The target was a gamma-butyrobetaine hydroxylase-like N-terminal domain-containing protein from Chloroflexota.

Target sequence: MIRIYFGQHIKIQEQILNRLSIDKVGLYRNKILIRWNDGKECTYDSRELRISCQCAECVEEWSNRKLLDPATVPNDLEVEDHLMIGNYAIQFLWSDGHFTGIFPFNVLYELCP

Starting nanobody, numbered sequentially along the chain: QVQLVESGGGLVQAGASLRLSCAASGSIDIDNIYIRGWYRQAPGKQRELVAAILDRSGKTNYADSVKGRFTISRDRAKNMVYLQMNSLKPEDTAVYYCNFIQKEGGNQRESWGQGTQVTVSS

A model of the two together, with the target as the first chain:
Amino acid sequence: MIRIYFGQHIKIQEQILNRLSIDKVGLYRNKILIRWNDGKECTYDSRELRISCQCAECVEEWSNRKLLDPATVPNDLEVEDHLMIGNYAIQFLWSDGHFTGIFPFNVLYELCP
Amino acid sequence: QVQLVESGGGLVQAGASLRLSCAASGSIDIDNIYIRGWYRQAPGKQRELVAAILDRSGKTNYADSVKGRFTISRDRAKNMVYLQMNSLKPEDTAVYYCNFIQKEGGNQRESWGQGTQVTVSS
């Protein structure tokens, strides 16, 4: 079995213990709206979030060297859909065909503009 | 549960073409299939993504090593995914696996086939 993961699995389990969760997800093409269980509402730019992807195709695990060249991400990049990963992360499907990125809730929360 | 069965593999000469098919059976809700893909694993190597198609939009994702040579397609009504492999090279020799990523109860779930062997002789 192959799973999509982002290389910080120990920290993910610790963040589950903090009970951060998403109450609502709104996908609006170039924007992603998230209401967190503490009432905080965050609006993420889809392209900015796509560029921040930490999956093995975008970032080299051992060095954290960025493999993704931001110039290759279209200026009109959109979010197309999402999948929840357990109770601790969210996976986005992007308009450039990228899907391997998983965002732990604590990471996504800290990225709130 | 969902079962995926690959077909179309075999032994071919370098430069030849093959078309892989993957049939899905079991309790499948077409509206909950999000990504269909092909992975491959050569002896002594880790399984790697070859091609994927986002089911709703039809957008594709290809490994650099196969761009321009391989084409993924799907038939949503028949629960099929295909891989057209042209200009095959010895380095394409691997077991090819079909994969569906679906939503179950709001969560991501994967299904895998058992694989089909593709061997490309020089």

All structures and outcomes here came from computation, and no affinity was measured.

## Design 1: S57A

Next to the starting nanobody, the S57A variant was predicted to bind worse. Ser57, in the binder's CDR2, had formed a hydrogen bond with target Glu80. Alanine, lacking the hydroxyl, made no lasting contact. Binder Lys59 gained packing against target Asp96, but this apparently did not make up for the lost bond. The starting sequence remained the working design.

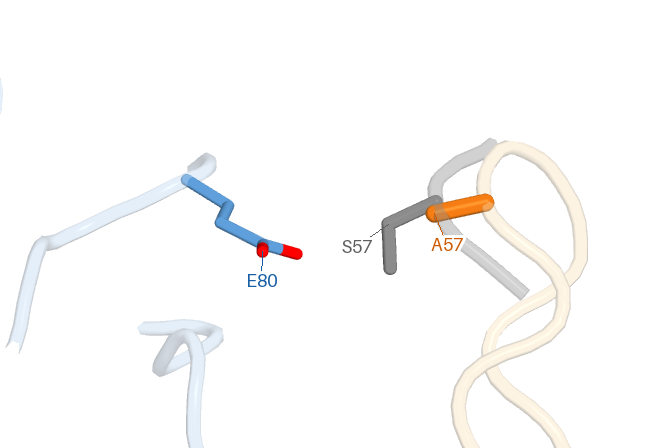
S57A beside target Glu80, with the old side chain in gray, the new one in orange and the target in blue. Here and below, any dashes link polar atoms that lie close in one sampled model; only those that persist from model to model count as bonds in the text.

## Design 2: I35V

I35V was likely an improvement. In CDR1, valine kept the hydrophobic contacts that isoleucine had made with target Leu93 and Phe99. Elsewhere, binder Lys59 settled against target Ser95 and Asp96, while binder Leu54 left target Leu93. The smaller side chain may have let the neighboring loop sit more favorably. This variant became the working design.

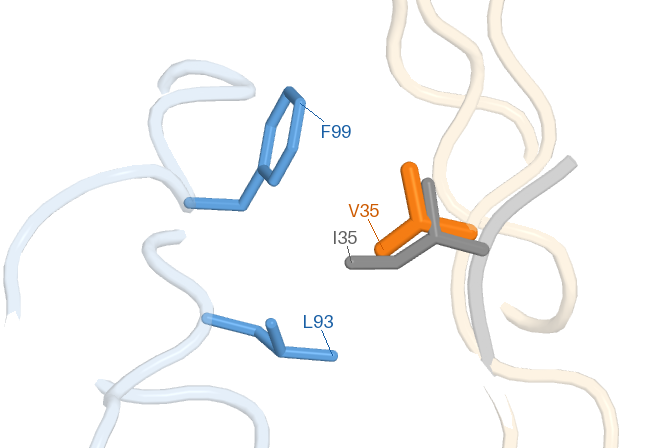
I35V with target Leu93 and Phe99.

## Design 3: V35F and K59R

For predicted binding, V35F with K59R was highly detrimental. Val35 had rested on target Leu93 and Phe99, and Lys59 in CDR2 had lain along the target loop from Ser95 to Gly97. The variant could not be placed reliably on the target. Both replacements added bulk, making crowding plausible, but neither could be blamed alone. The pair was dropped.

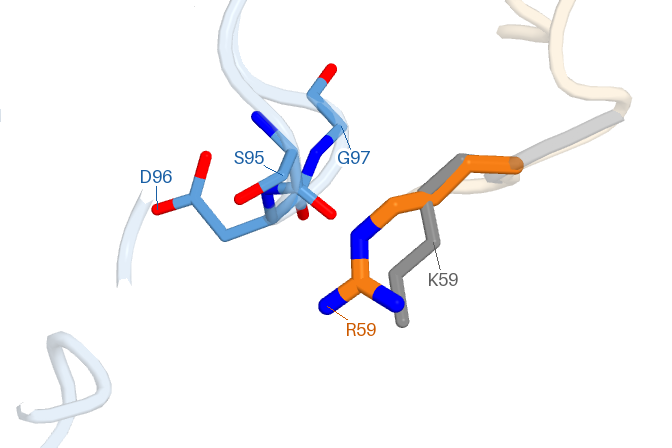
K59R laid onto the earlier design's pose, with target Ser95, Asp96 and Gly97.

## Design 4: R56N and S57A

Swapping in R56N and S57A was expected to leave a much weaker binder. In CDR2, Arg56 had only grazed target Glu80 and Asp81, while Ser57 had bonded to Glu80. The new binding geometry was uncertain. S57A had already hurt alone, and removing a positive charge near these acidic residues may have added to the cost. Neither substitution was kept.

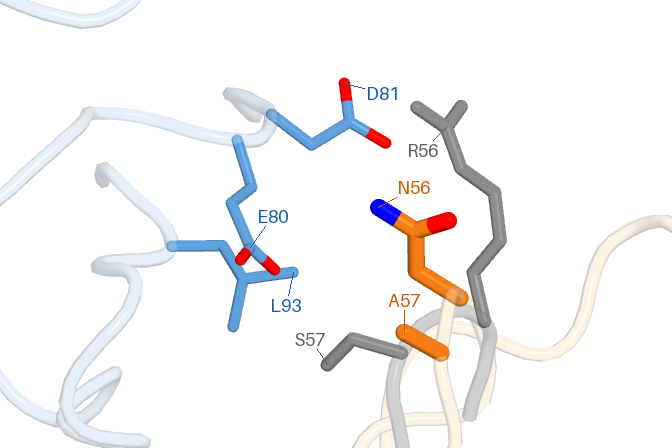
R56N and S57A with target Glu80, Asp81 and Leu93.

## Design 5: S57G and T60V

With S57G and T60V, the modelled grip was far looser than the working design's. CDR2 lost both the Ser57 hydrogen bond to target Glu80 and the light touch of Thr60 on target Asp96 and Gly97. Binder Val35 also came off target Leu93, suggesting a disturbance that spread beyond the two missing hydroxyls. The working design stood.

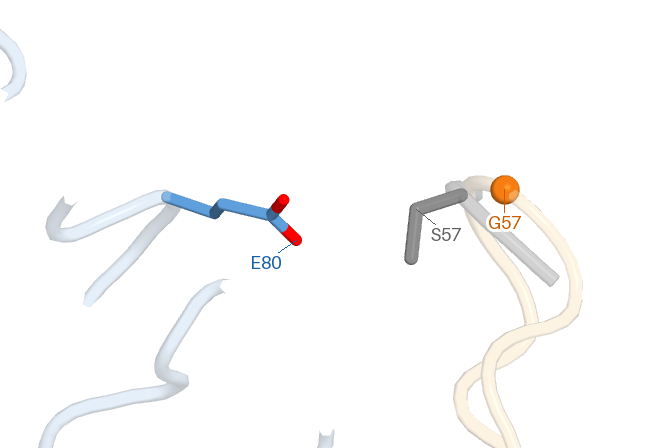
S57G with target Glu80.

## Design 6: K59L and G106L

The binder with K59L and G106L was expected to bind much less avidly than the working design. Lys59 had lined target Ser95, Asp96 and Gly97, and Gly106 in CDR3 had brushed target Met84. No dependable pose emerged. Losing the charge near Asp96, or the flexibility of glycine, could each have mattered. Both substitutions were discarded.

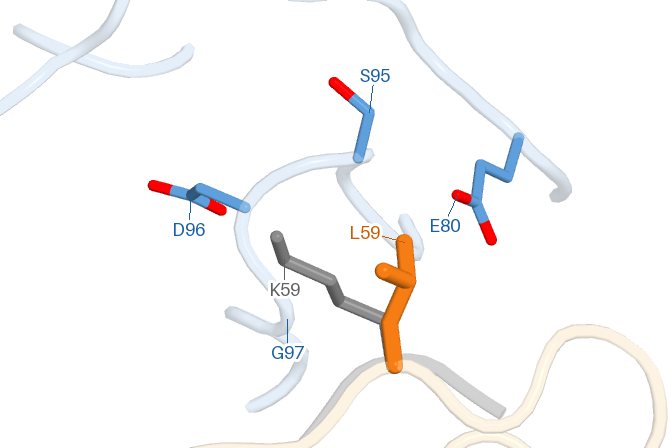
K59L superimposed on the earlier design's pose, with target Glu80, Ser95, Asp96 and Gly97.

## Design 7: A52L

Next to the working design, the A52L variant was predicted to bind far worse. The methyl group of Ala52 in CDR2 had sat against target Phe99. With leucine, the binder had no well-defined position on the target. Although leucine generally suits an aromatic neighbor, there was probably too little room for it here, and alanine stayed.

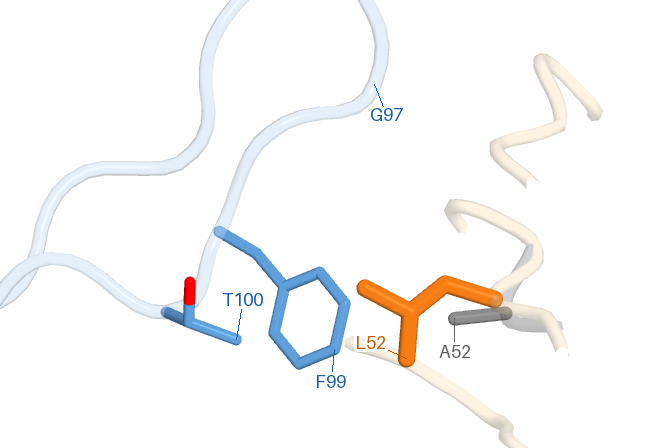
A52L laid onto the earlier design's pose, with target Gly97, Phe99 and Thr100.

## Design 8: I101L and K103F

I101L with K103F was likely a large setback. In CDR3, Ile101 had contacted target Phe99, and Lys103 target Leu83. One substitution moved a side-chain branch, and the other replaced a flexible, charged chain with a ring. The resulting complex was too uncertain to reveal which mattered, and the pair was set aside.

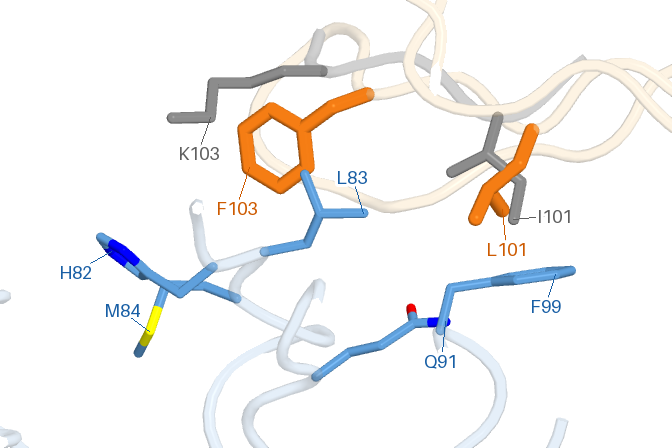
I101L and K103F with target His82, Leu83, Met84, Gln91 and Phe99.

## Design 9: L54F and I101V

As far as computed binding went, L54F with I101V was strongly detrimental. Leu54 in CDR2 had touched target Gly97 and Phe99, and binder Ile101 had met the same ring. Enlarging one neighbor of Phe99 while shrinking another may have spoiled the fit, though there was no trustworthy pose to confirm it. Neither was carried forward.

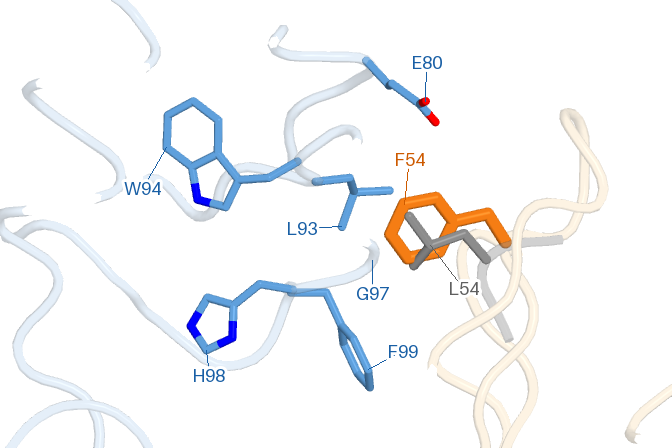
L54F with target Glu80, Leu93, Gly97 and Phe99.

## Design 10: Y34R and Q108S

Swapping in Y34R and Q108S was predicted to give a stronger binder. Tyr34 in CDR1 had leaned on target Asp81, Leu83 and Leu93. Arginine kept the Leu93 contact and formed a salt bridge with Asp81, its long chain and charged tip suiting a patch both hydrophobic and acidic. In CDR3, Ser108 gave up target Ile85 but retained packing with Leu83, a backbone hydrogen bond with Met84 and a hydrogen bond to Gln91.

Binder Lys103 also gained packing and a salt bridge with target Asp81, plus a hydrogen bond to the backbone of target His82. Better charge pairing was a plausible explanation, although the substitutions were not separated. Both entered the working design.

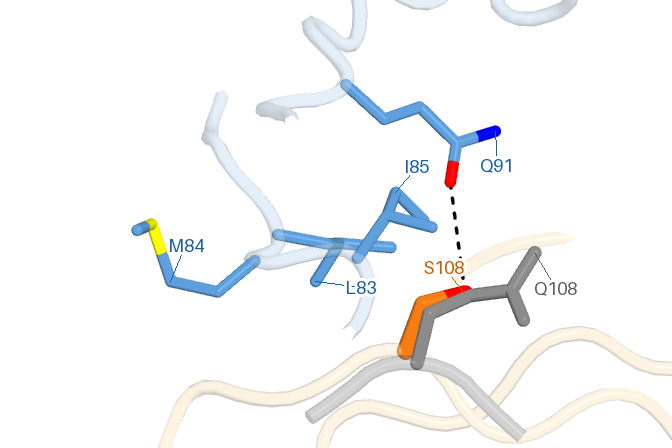
Q108S with target Leu83, Met84, Ile85 and Gln91.

## Design 11: R34P and G106S

Once R34P and G106S were made, the predicted grip loosened greatly. Proline lost the salt bridge to target Asp81 and only skimmed the surface. Ser106 kept glycine's backbone hydrogen bond with target Met84 and added contact with His82, and binder Arg56 engaged target Glu80. However, binder Ile101 left target Phe99, and binder Ser108 lost its bonds to target Met84 and Gln91. The losses apparently outweighed the gains, and the pair was rejected.

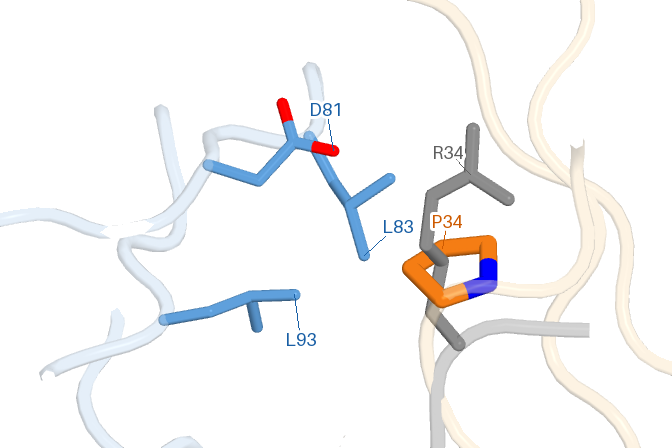
R34P with target Asp81, Leu83 and Leu93.

## Design 12: V35P and L54R

The binder with V35P and L54R was expected to bind far less avidly. Val35 had covered target Leu93 and Phe99, while Leu54 lay against target Glu80 and Gly97 in the working design. No convincing arrangement was found for the variant. Proline may have distorted CDR1, or arginine may have been too long despite the nearby acid. Neither was retained.

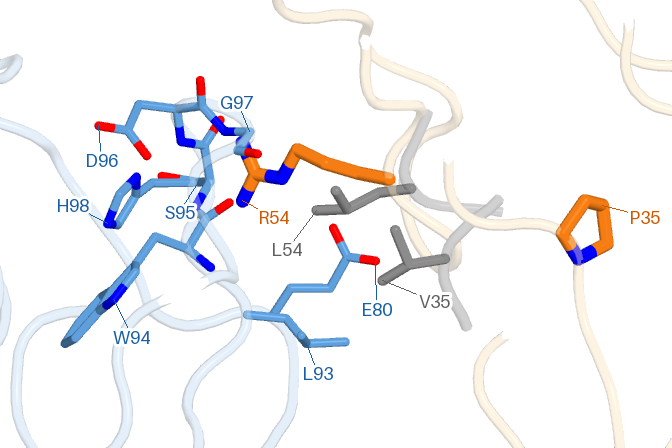
L54R and V35P overlaid on the earlier design's pose, with target Glu80 and Leu93 through His98.

## Design 13: I101L

Next to the working design, the I101L variant was predicted to bind about equally well. This CDR3 side chain moved from target Phe99 to target Leu83, exchanging one hydrophobic partner for another. That cast suspicion on K103F in design 8, although the surrounding sequence had since changed. Isoleucine stayed.

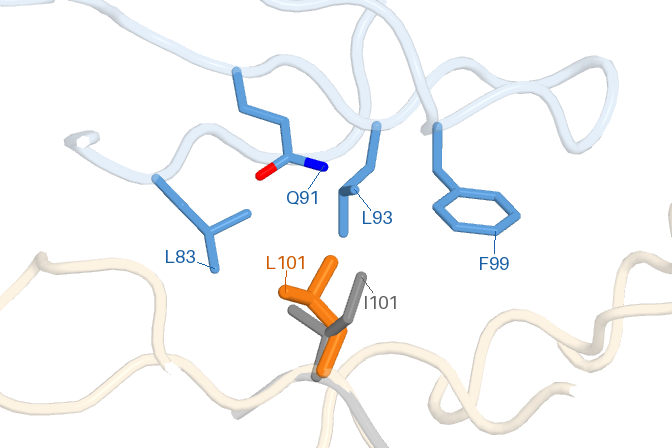
I101L with target Leu83, Gln91, Leu93 and Phe99.

## Design 14: R34K and V35T

R34K with V35T was likely a major setback. Lys34 still formed a salt bridge with target Asp81 but touched Leu83 instead of Leu93, and Thr35 still met target Leu93 and Phe99. Binder Lys59 and Lys103 lost packing against target Asp96 and Asp81, respectively. These modest shifts did not explain so large a drop, though placing a hydroxyl against hydrophobic residues may have contributed. The working design was unchanged.

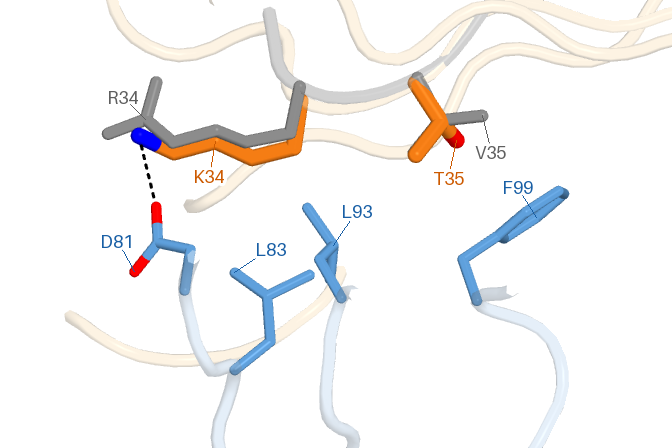
R34K and V35T with target Asp81, Leu83, Leu93 and Phe99.

## Design 15: V35G

For modelled binding, V35G was detrimental. Glycine lost target Leu93 and scarcely reached Phe99. The binder's framework residue Leu49 also left Phe99, and its Lys59 and Asn61 lost, respectively, packing with target Asp96 and a hydrogen bond to the backbone of target Gly97. Valine seemed to help seat this wider surface, and it was kept.

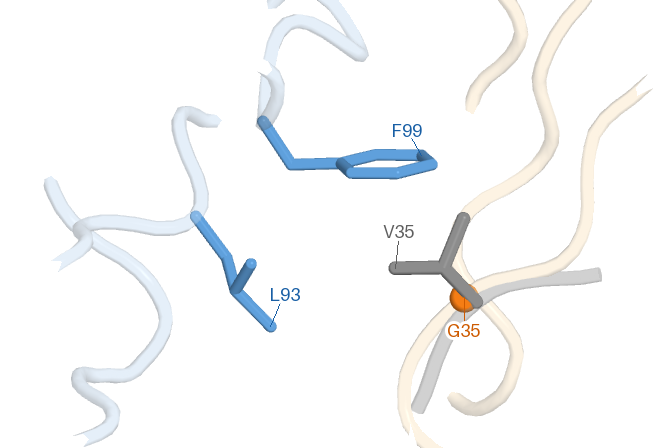
V35G with target Leu93 and Phe99.

## Design 16: R34L

Swapping in R34L was predicted to leave a weaker binder. Leucine nestled against target Leu83 and Leu93 but could not form the salt bridge with Asp81. Binder Lys103 also lost packing with Asp81, and binder Ser108 its bond to target Gln91. Hydrophobic contact alone apparently could not replace what arginine offered, so Arg34 remained.

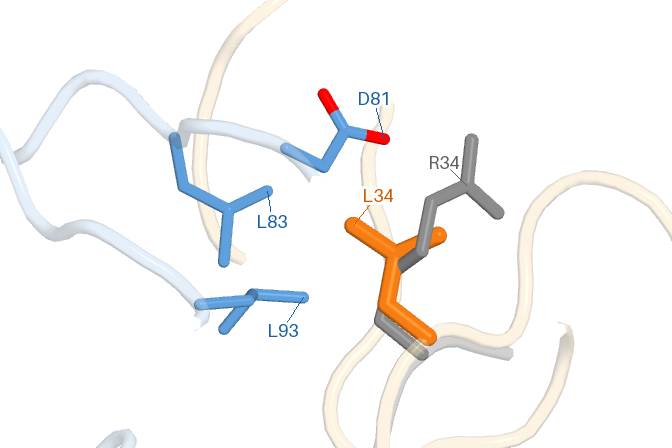
R34L with target Asp81, Leu83 and Leu93.

## Design 17: K103Y

With K103Y, the binder was expected to grip more loosely than the working design. Tyrosine kept contact with target Leu83, packed against Met84 and bonded to its backbone. It gave up lysine's salt bridge with target Asp81 and hydrogen bond to His82. Among other shifts, binder Gly106 lost its backbone bond with target Met84, and binder Arg34 moved from target Leu93 to Leu83. The new contacts seemed a poor trade for the charge pairing, and lysine stayed.

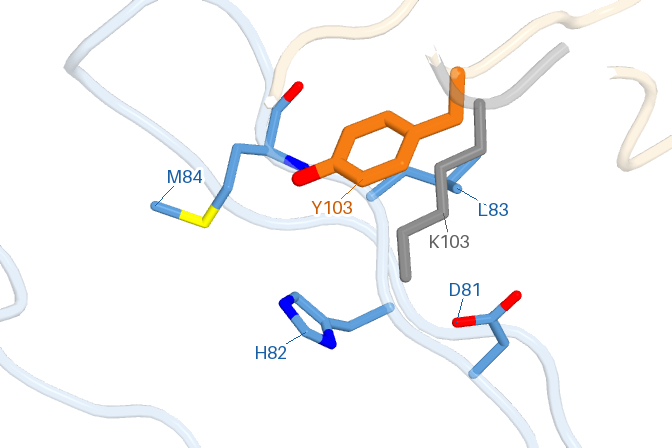
K103Y with target Asp81, His82, Leu83 and Met84.

## Design 18: S57G and N61L

The binder with S57G and N61L was predicted to bind less avidly. Gly57 again lost the hydrogen bond to target Glu80. Also in CDR2, Leu61 reached target Phe99 but surrendered asparagine's packing and hydrogen bond with Gly97, while binder Lys103 lost packing with target Asp81. Since replacing Ser57 had been costly before, the effect of N61L itself remained unclear. Neither was adopted.

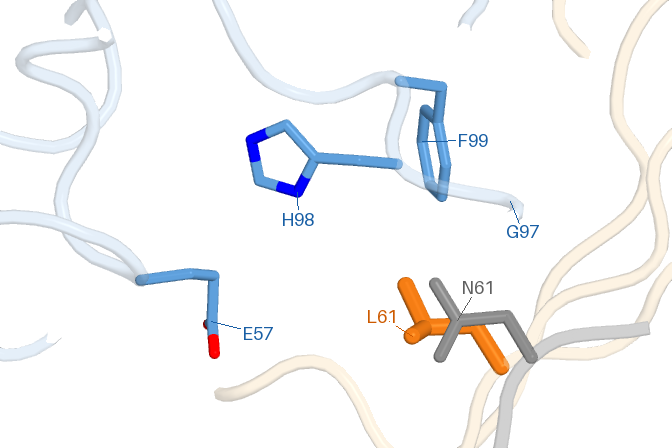
N61L with target Glu57, Gly97, His98 and Phe99.

## Design 19: R56T

Next to the working design, the R56T variant bound about equally well in the prediction. Both side chains only grazed target Glu80, consistent with a peripheral position in CDR2. This made lost charge a less convincing explanation for design 4. Arg56 was retained.

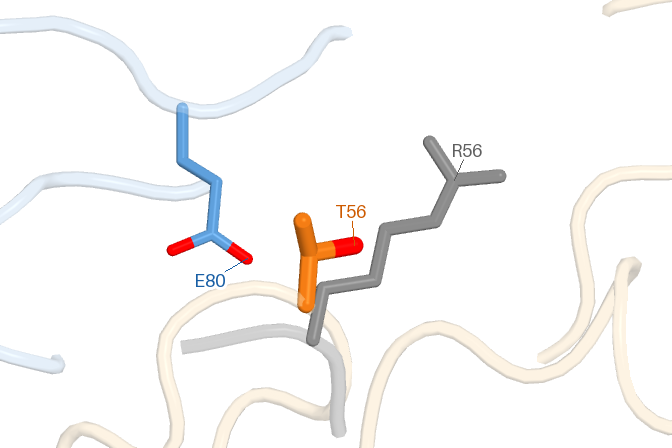
R56T with target Glu80.

## What the predictions favored

The best overall was design 10, which carried Y34R, I35V and Q108S. It had a confidently modelled interface and was predicted to bind far better than the starting nanobody.

Final sequence: QVQLVESGGGLVQAGASLRLSCAASGSIDIDNIRVRGWYRQAPGKQRELVAAILDRSGKTNYADSVKGRFTISRDRAKNMVYLQMNSLKPEDTAVYYCNFIQKEGGNSRESWGQGTQVTVSS

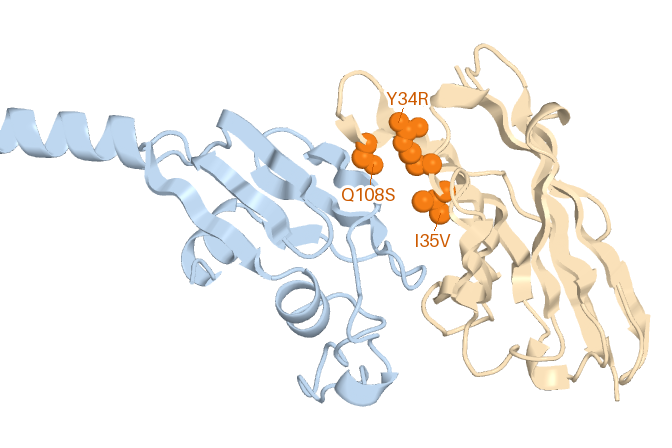
The whole final complex, with the target in pale blue, the binder in pale orange and the side chains that differ from the start as orange spheres.

Along the target strand from Glu80 to Met84, the predictions favored charged and polar partners. Binder Arg34 and Lys103 paired with Asp81, and the hydroxyl of binder Ser57 bonded to Glu80. Binder Gly106 and Ser108 held Met84 backbone to backbone, with Ser108 also bonding to target Gln91.

Around target Leu93 and Phe99, they favored closely sized hydrophobic side chains on the binder: valine over isoleucine or glycine at 35, alanine over leucine at 52, and either isoleucine or leucine at 101. Binder Leu49 also met Phe99, while Leu54, Lys59 and Asn61 lined the target loop around Gly97, though none of these was varied alone. Binder position 56 tolerated threonine.

The predictions argued against removing the Ser57 hydroxyl, trading the charges at 34 or 103 for hydrophobic contact, and enlarging Ala52. Proline at 34 or 35 and an aromatic or polar residue at 35 also fared poorly, but appeared only in paired substitutions, so those warnings were less certain.